# Changing a minibinder against an ester cyclase

The target is an ester cyclase from the Enterobacter cloacae complex.

Target sequence: FIQQSPLAVNFIDKTPPEGRKQGPEGAILASRAFRTAVPDLRCDVEQMIISGNRVVSHLHFHGTFTGTFGELKGKGQKIDFIATDIYEINDGKIVANWHIEDNLTLMKQLGAL

Starting minibinder: MVYFDDYEGSERRLRLLVFRSIRHVKRSGASDGEVVVFNAEELQPLADADFDDEEDFAFAFNQ

This is the structural model for those sequences.
């Protein structure tokens, strides 16, 4: 692995979805899976709040579901949902993350509901 | 499920914005107990910063 990641080697996902590996690998695999589904994915940061070693980012994701996500095949559905991250920072790295997204909206957009 | 934007291979761009914002807050003199809020308009100059961004990025991750 490469030390250019913003995630610490001992990064902790504080809100892990079922089956996610701890450490940077879990986050990387999840990002790749979603990018495979939505190759044109874009994330806009709508708001950021900083205090001490905590960062809160309010995010807006958008793109087009044209790839695959598990067994689901994209039909060109619009992807447009929000999420919020809380980062804990130490020694210039993200050491922990609390993540929540509008999962109901996302699942509807993917055709999983 | 979605962790952060890696569009155009620019995971680095989101990382840079986070750490540039932290550096901006520290340079403003805010104490660790202060809360600083940025909206999208206030973040845009930090996102668009020029070549000094590589130095800031290296400082945030390696120094």
């Amino acid at each position: 692995f490469i030390q250019q990641s913003p995630l610490a080697v001992n990064f902790i996902d504080k809100t892990p979805p079922e089956g996610r590996k701890q450490g940077p690998e879990g986050a990387i695999l999840a990002s790749r899976a979603f990018r495979t589904a939505v190759p044109d994915l874009r994330c806009d940061v709508e708001q950021m709040i900083i205090s001490g070693n905590r960062v809160v980012s309010h995010l807006h994701f958008h793109g087009t579901f044209t790839g695959t996500f598990g067994e689901l095949k994209g039909k060109g559905q619009k992807i447009d949902f929000i999420a919020t991250d809380i980062y804990e920072i130490n020694d210039g790295k993200i050491v922990a993350n609390w993540h929540i997204e509008d999962n109901l909206t996302l699942m509807k957009q993917l055709g999983a509901l | 499920m979605v962790y952060f934007d890696d569009y155009e291979g620019s995971e680095r761009r989101l990382r840079l914005l986070v750490f540039r914002s932290i550096r901006h807050v520290k340079r403003s003199g805010a104490s660790d107990g202060e809360v600083v809020v940025f909206n999208a308009e206030e973040l845009q100059p930090l996102a668009d910063a020029d070549f000094d961004d590589e130095e800031d990025f290296a400082f945030a991750f390696n120094q």

All structures here are computed models, and all binding outcomes are predicted from them rather than measured.

## Trial 1: V2W

The binder's loop residue V2 rests against target F61. What happens when it becomes tryptophan?

Prediction: The replacement is predicted to be neutral, so the starting design remains the parent, the best design so far. W2 touches target F34 as well as F61, and binder M1 gains contacts, but binder R15 loses a hydrogen bond and A40 some packing. These changes may cancel out.

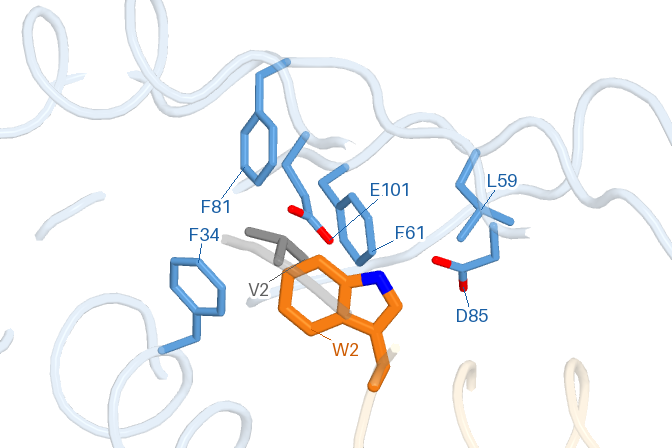
V2W near target F34 and F61, with the old side chain gray, the new one orange and target residues blue. Here and below, any dashes link polar atoms that lie close in one sampled model; the description keeps to bonds found in a majority of the models.

## Trial 2: V2R, Y3H, V36N, F38D

Binder loop residues V2 and Y3 touch target F61 and A27. In the binder's strand, V36 and F38 form backbone hydrogen bonds with target I50 and M48, and the F38 ring lies against both. How do more polar replacements fare?

Prediction: The variant ranks worse and is set aside. It has no reliable modeled position, so its contacts are unknown. Putting a charge beside hydrophobic target side chains may contribute.

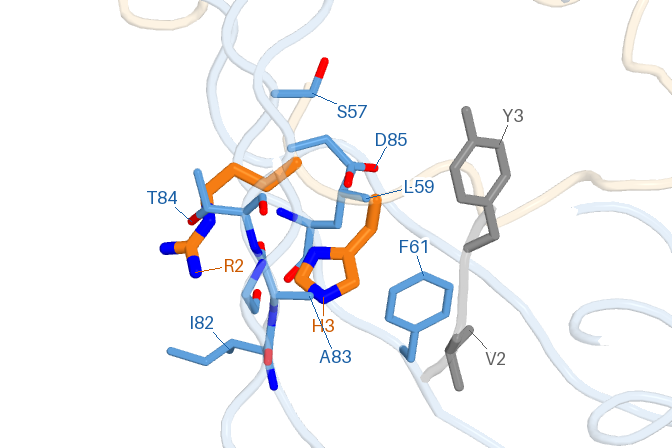
V2R and Y3H overlaid on the parent's pose, near target L59, F61 and D85.

## Trial 3: F38H

Binder F38 covers target M48 and I50 from the strand. What does histidine, a smaller and more polar ring, do here?

Prediction: Predicted affinity decreases, and F38 stays. The variant cannot be placed with confidence, but a reasonable inference is that this patch needs a hydrophobic partner and that aromatic character alone is not enough.

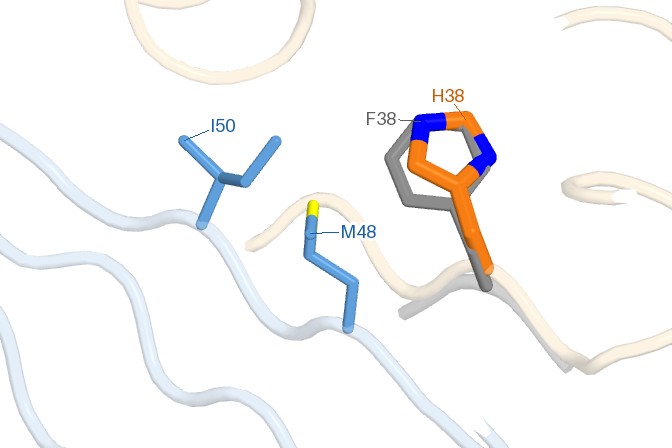
F38H beside target M48 and I50.

## Trial 4: V2R, Y3V, D5L, A60N

Binder loop residues V2 and Y3 touch target F61 and A27, and D5 forms a salt bridge with target R35. Binder A60, in helix 3, grazes target D91 and G92. What follows from replacing all four?

Prediction: The variant ranks about the same, and the parent is kept. The binder shifts: R2, V3 and N60 make no lasting contact, and L5 only brushes target S31. The old loop contacts, including the salt bridge, therefore seem dispensable.

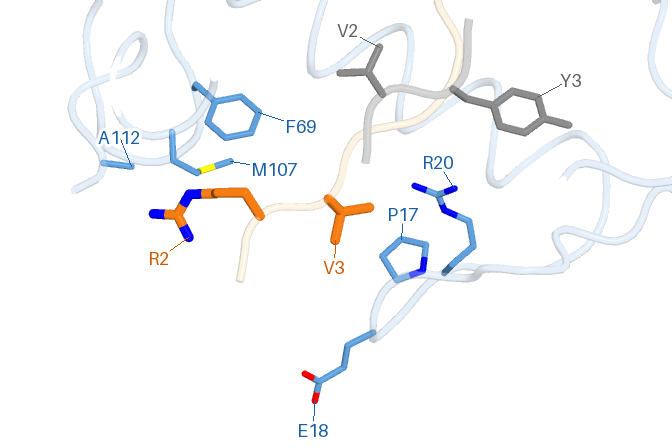
V2R and Y3V, with the old binder overlaid on the new pose, near target P17, E18 and R20.

## Trial 5: F38D

The ring of binder strand residue F38 sits against target M48 and I50. What if aspartate at this position is the only replacement?

Prediction: F38D is predicted to be deleterious and is not kept. No dependable pose emerges. As with histidine, lost hydrophobic contact is the likely cause, and this replacement alone could account for trial 2.

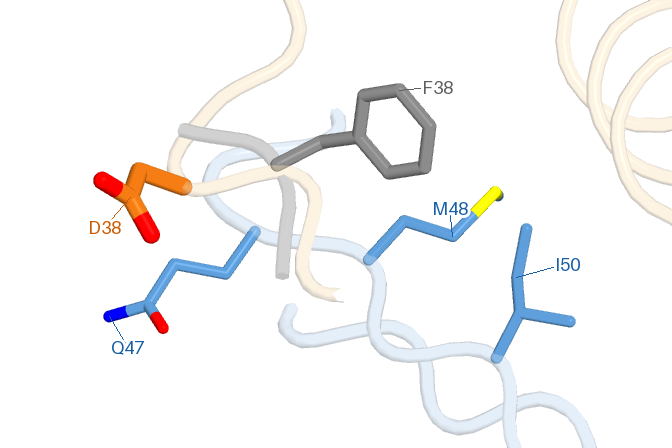
F38D with target Q47, M48 and I50.

## Trial 6: L43Y

In the binder's helix 2, L43 nestles against target V45 and M48. How does tyrosine compare?

Prediction: This is a poorer predicted binder, so L43 remains. Its placement on the target is uncertain. The larger, rigid ring and its hydroxyl may fit badly where leucine meets a nonpolar surface.

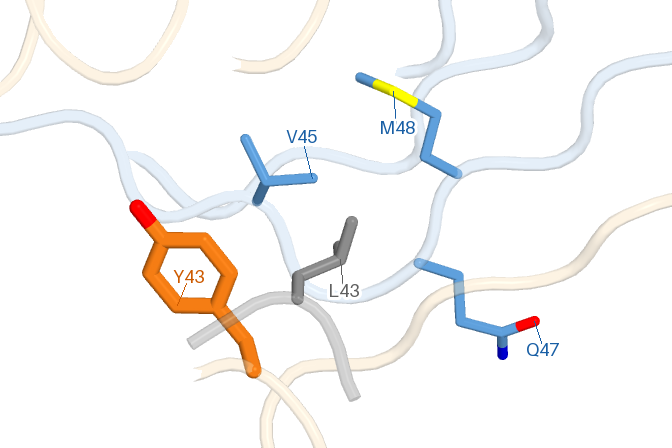
L43Y near target V45, Q47 and M48.

## Trial 7: V2N, S21L, D32L, F61M

In the binder's loops, V2 touches target F61, and the D32 backbone hydrogen bonds to target S51 and G52. Binder S21 in helix 1 skims target M48 and I50, while the binder's own F61, in helix 3, meets target P6 and K93. What do these replacements do together?

Prediction: The variant is predicted to bind more weakly, and the parent stands. With no trustworthy pose and several simultaneous changes, the loss cannot be traced to one position.

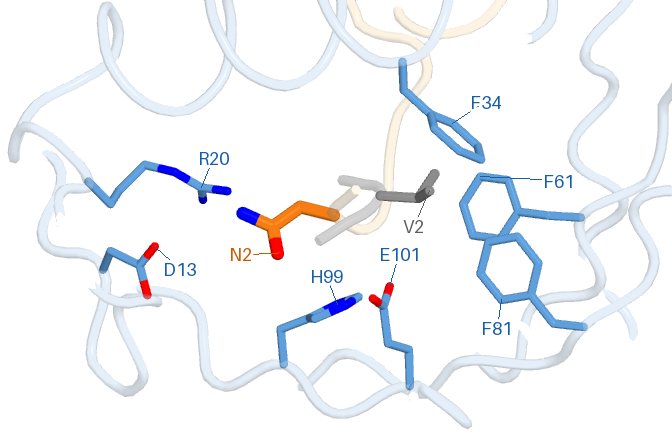
V2N among target F34, F61, H99 and E101.

## Trial 8: V2R, D5Y, E34V, V36I

Binder loop residues V2 and D5 contact target F61 and R35. Binder E34, in a loop, and V36, in the strand, use their backbones to bond with target S51 and I50. How does this combination rank?

Prediction: It ranks worse and is dropped. The modeled placement is too uncertain for contacts to explain why. V2R also appears in the neutral trial 4, so it seems unlikely to be the sole cause.

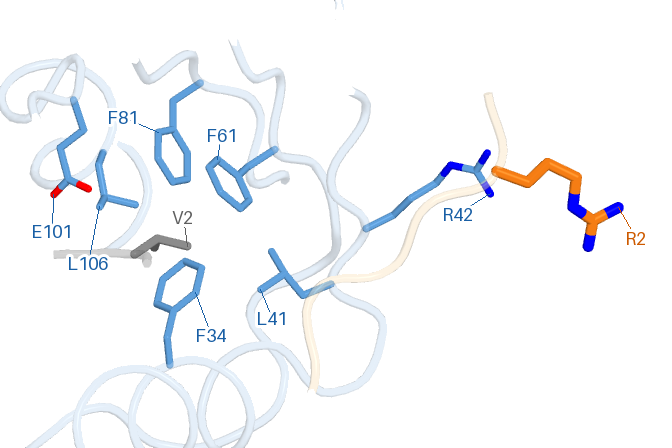
V2R overlaid on the parent's pose, near target F34, F61 and E101.

## Trial 9: R15F

Binder R15, in helix 1, hydrogen bonds to the backbone of target Q4 and leans on target P6. What comes of exchanging its charge for an aromatic ring?

Prediction: Predicted affinity increases, and the variant becomes the parent. F15 gives up the hydrogen bond but keeps target P6 and adds Y87 and I94. Covering these largely nonpolar side chains is probably worth more than the lost bond, for which water can compete.

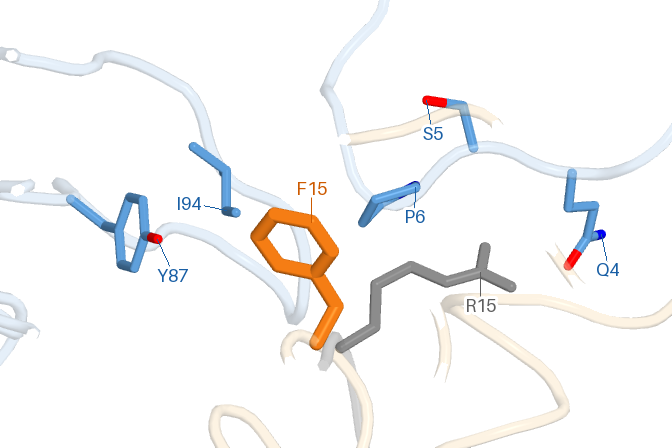
R15F with target Q4, P6, Y87 and I94.

## Trial 10: A60E

In this parent, binder A60 of helix 3 lies just within reach of target Q4, S5 and K93. Does glutamate change anything?

Prediction: Predicted affinity is essentially unchanged, and A60 stays. E60 forms no persistent contact, even with the oppositely charged target K93, which suggests a position at the margin of the interface.

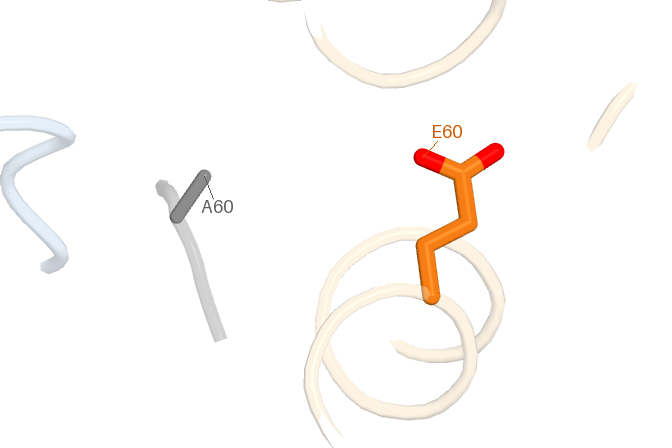
A60E, with the old binder overlaid on the new pose and no target residue near enough to draw.

## Trial 11: L17Y

Binder L17 reaches from helix 1 to target V45. What is the effect of tyrosine here?

Prediction: The replacement is predicted to be deleterious and is discarded. Y17 touches target V45 and M48, and binder F4 and S21 gain contacts, but binder F38 loses its packing against M48. Tyrosine may crowd the patch at the expense of a more useful neighbor.

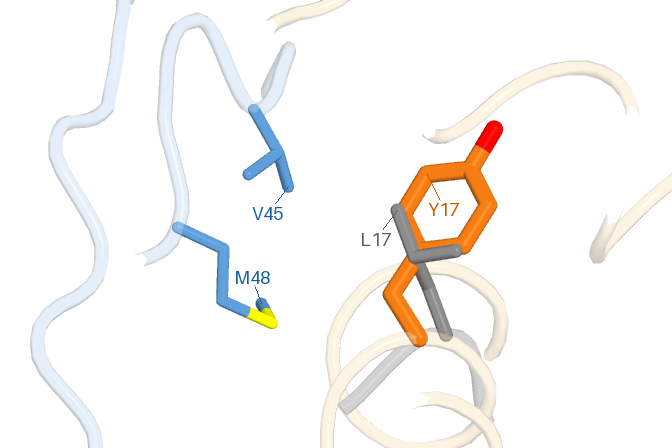
L17Y beside target V45 and M48.

## Trial 12: F59S

Binder F59, in helix 3, makes only glancing contact with target S5, G92 and K93. What happens when it shrinks to serine?

Prediction: The variant ranks level with the parent, which is retained. S59 has no stable target contact, while binder M1 picks up target A27. The ring apparently adds little to the interface despite its size.

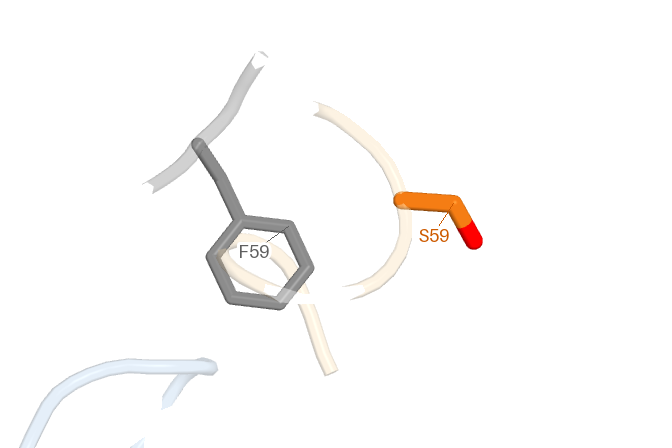
F59S, with the old binder superimposed on the new pose and no target residue in drawing range.

## Trial 13: M1L, V2N, N62Y, Q63L

In the binder's opening loop, the M1 backbone bonds to target H99, and V2 brushes target S31, D85, N97 and H99. At the binder's other end, N62 and Q63 have no regular partners. How does changing both ends turn out?

Prediction: The set is predicted to be neutral and is not carried forward. In a shifted pose, binder L1 meets target R32, N2 hydrogen bonds to target Q3, Y62 touches target Q4, and S10 reaches target C43. One arrangement seems to replace another of similar value.

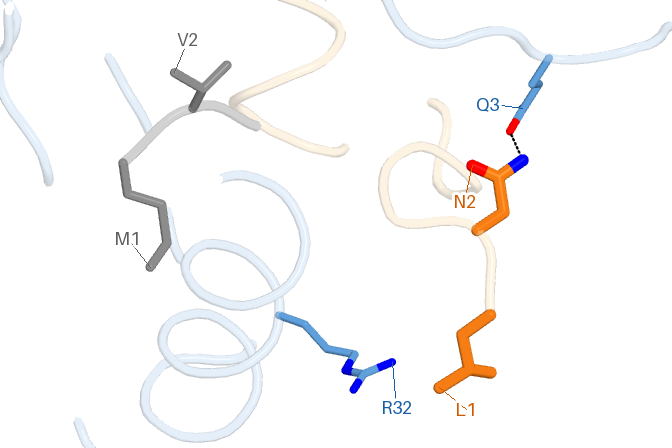
M1L and V2N near target Q3 and R32, with the old binder overlaid on the new pose.

## Trial 14: E8S, S21A, I22M, A58E

In the binder's helix 1, S21 grazes target M48 and I50, and I22 sits against target V55 and I89. Binder E8, in a loop, and A58, in helix 3, make no consistent contact. What is expected of these replacements?

Prediction: The variant is predicted to bind more tightly, and all four pass into the new parent. M22 keeps the old contacts and adds target I50, and S8 touches target R35. A21 still only grazes the target, and E58 stays clear of it.

The pose also shifts. Binder Y3, F4 and D6 engage target Q3, Q4 and I28, respectively, while binder E11 loses a salt bridge with target R35. Flexible methionine may fill the hydrophobic surface better, or the new loop contacts may matter more, but no replacement is tested alone.

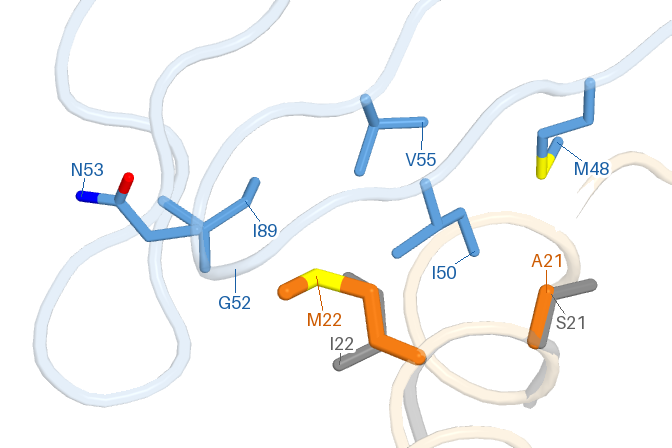
I22M and S21A with target M48, I50, V55 and I89.

## Trial 15: M1Q

Binder M1, at the tip of the opening loop, now only skims target Q3. What does glutamine do in its place?

Prediction: M1Q is predicted to be beneficial and joins the parent. Q1 hydrogen bonds to target Q4. Binder V2 gains a backbone bond with target S5 and packing against S5 and E25, while binder F4 loses its backbone bond with Q4. The amide plausibly suits this polar stretch and helps settle the loop along it.

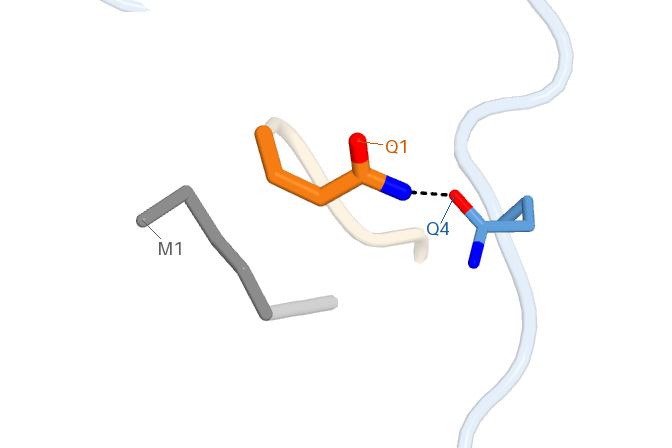
M1Q beside target Q4, with the old binder overlaid on the new pose.

## Trial 16: E34D

Binder loop residue E34 hydrogen bonds to target S51 through its backbone. Does a shorter acidic side chain matter?

Prediction: The ranking is about the same, so E34 is kept. D34 makes the same bond, and binder F61 gains contact with target Q4. A bond made by the backbone probably depends little on this change in length.

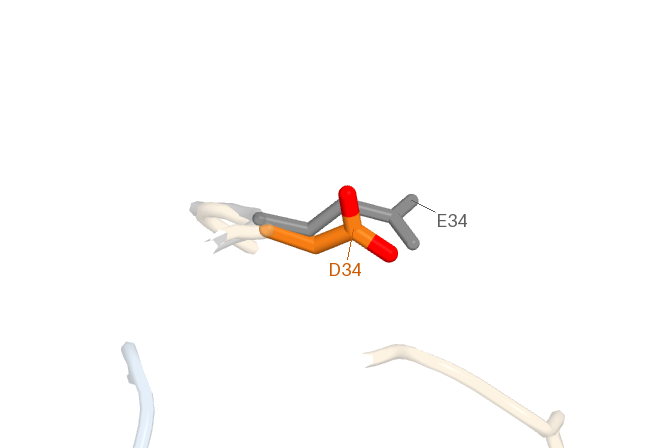
E34D, with no target residue close enough to show.

## Trial 17: A60T

In helix 3, binder A60 now lightly touches target G92. How does threonine fare?

Prediction: It is predicted to be neutral, leaving the parent unchanged. T60 makes only faint contact with target P6, G92 and K93. Together with the asparagine and glutamate variants, this points to a tolerant, peripheral position.

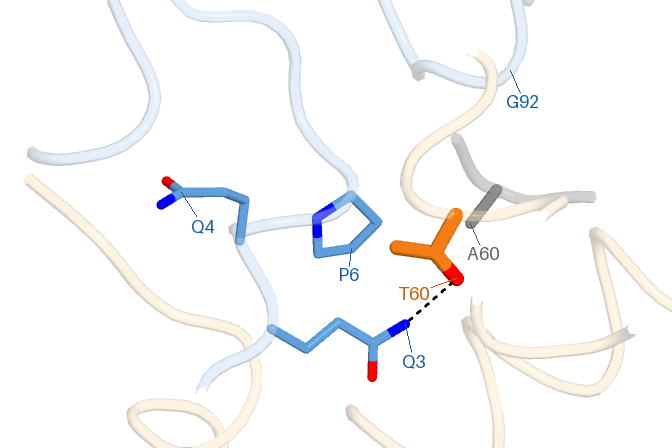
A60T near target Q3, Q4, P6 and G92.

## Trial 18: L17F, D32G, E34D, A40V

Binder L17 in helix 1 lies against target V45 and M48. The backbones of binder loop residues D32 and E34 bond to target S51, and D32 also bonds to and touches target G52. Binder A40 in helix 2 pairs with the backbone of target E46. What results from replacing them all?

Prediction: Predicted affinity decreases sharply, and the variant is rejected. F17 and D34 keep their partners, but G32 loses target G52, and V40 touches target E46 without the backbone bond. Binder V2 also loses target S5 and P24.

Lost backbone bonds are a plausible cause, and a ring at position 17 may be unfavorable, as in trial 11. E34D, neutral alone, is the least likely culprit.

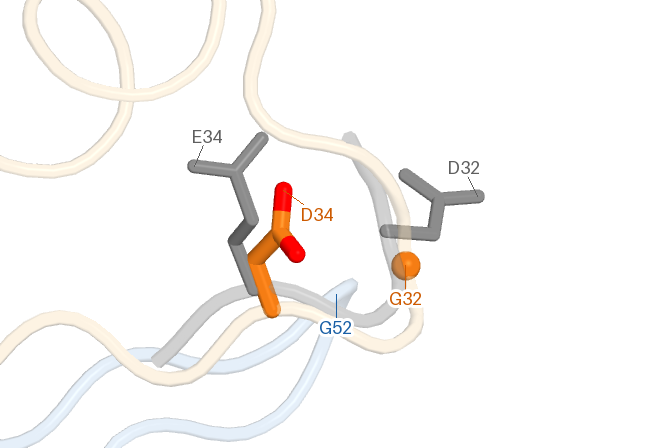
D32G and E34D with target G52.

## Trial 19: V2A, S8K, F15I, F19L

In the binder's opening loop, V2 bonds to the target S5 backbone and touches P24, E25 and I28 of the target, while S8 meets target R35. In helix 1, binder F15 covers target P6, L7 and I94, and F19 covers target P6, I89, G92, K93 and I94. How do three smaller side chains and a lysine compare?

Prediction: The variant is a far poorer predicted binder and is not kept. A2 loses regular contact, I15 retains only target P6, and L19 and K8 merely brush target G92 and R35. Binder Y3, F4 and Y7 also lose interactions with the target's first residues.

The smaller side chains probably leave hydrophobic surface uncovered, and lysine may be repelled by target R35, though these contributions cannot be separated.

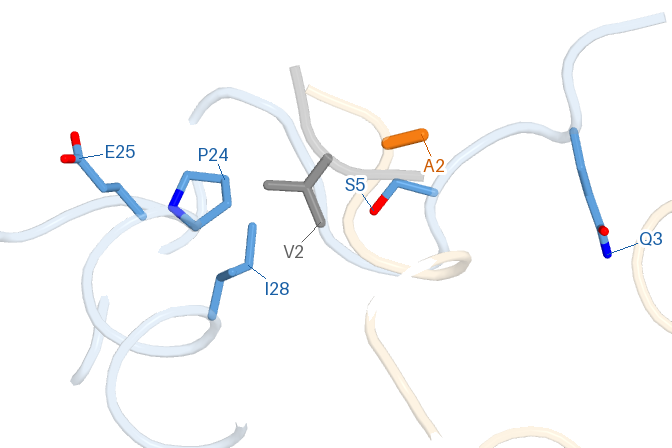
V2A with target Q3, S5, P24, E25 and I28.

## The final design

The best design is the one from trial 15, carrying M1Q, E8S, R15F, S21A, I22M and A58E. It ranks far better than the start, and its interface is modeled with confidence.

Final sequence: QVYFDDYSGSERRLFLLVFRAMRHVKRSGASDGEVVVFNAEELQPLADADFDDEEDFEFAFNQ

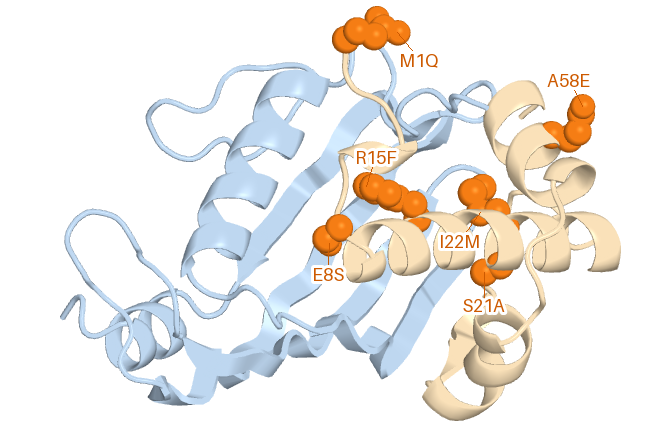
The whole final complex, with the target pale blue, the binder pale orange and side chains that differ from the start as orange spheres.

## What this target wants from a binder

The predictions favor a hydrophobic face on the binder's helix 1. Phenylalanines at 15 and 19 cover the area around target P6 and I94, with the more direct evidence for F15. Binder V18, M22 and V25 extend this face across target I50, V55, Y87 and I89.

Around target V45, M48 and I50, they favor leucine at binder positions 17 and 43 and phenylalanine at 38. Tyrosine in place of either leucine, or histidine or aspartate at 38, lowers predicted affinity. The backbone hydrogen bonds from binder D32, E34, V36, F38 and A40 to the target stretch from E46 to G52 also appear worth preserving.

In the binder's opening loop, the predictions favor a polar glutamine at position 1, with V2 lying along target S5. Binder positions 59 and 60 seem to matter little. The main things to avoid are combinations that shrink the large hydrophobic side chains or disturb the backbone pairing, which bring the largest predicted losses.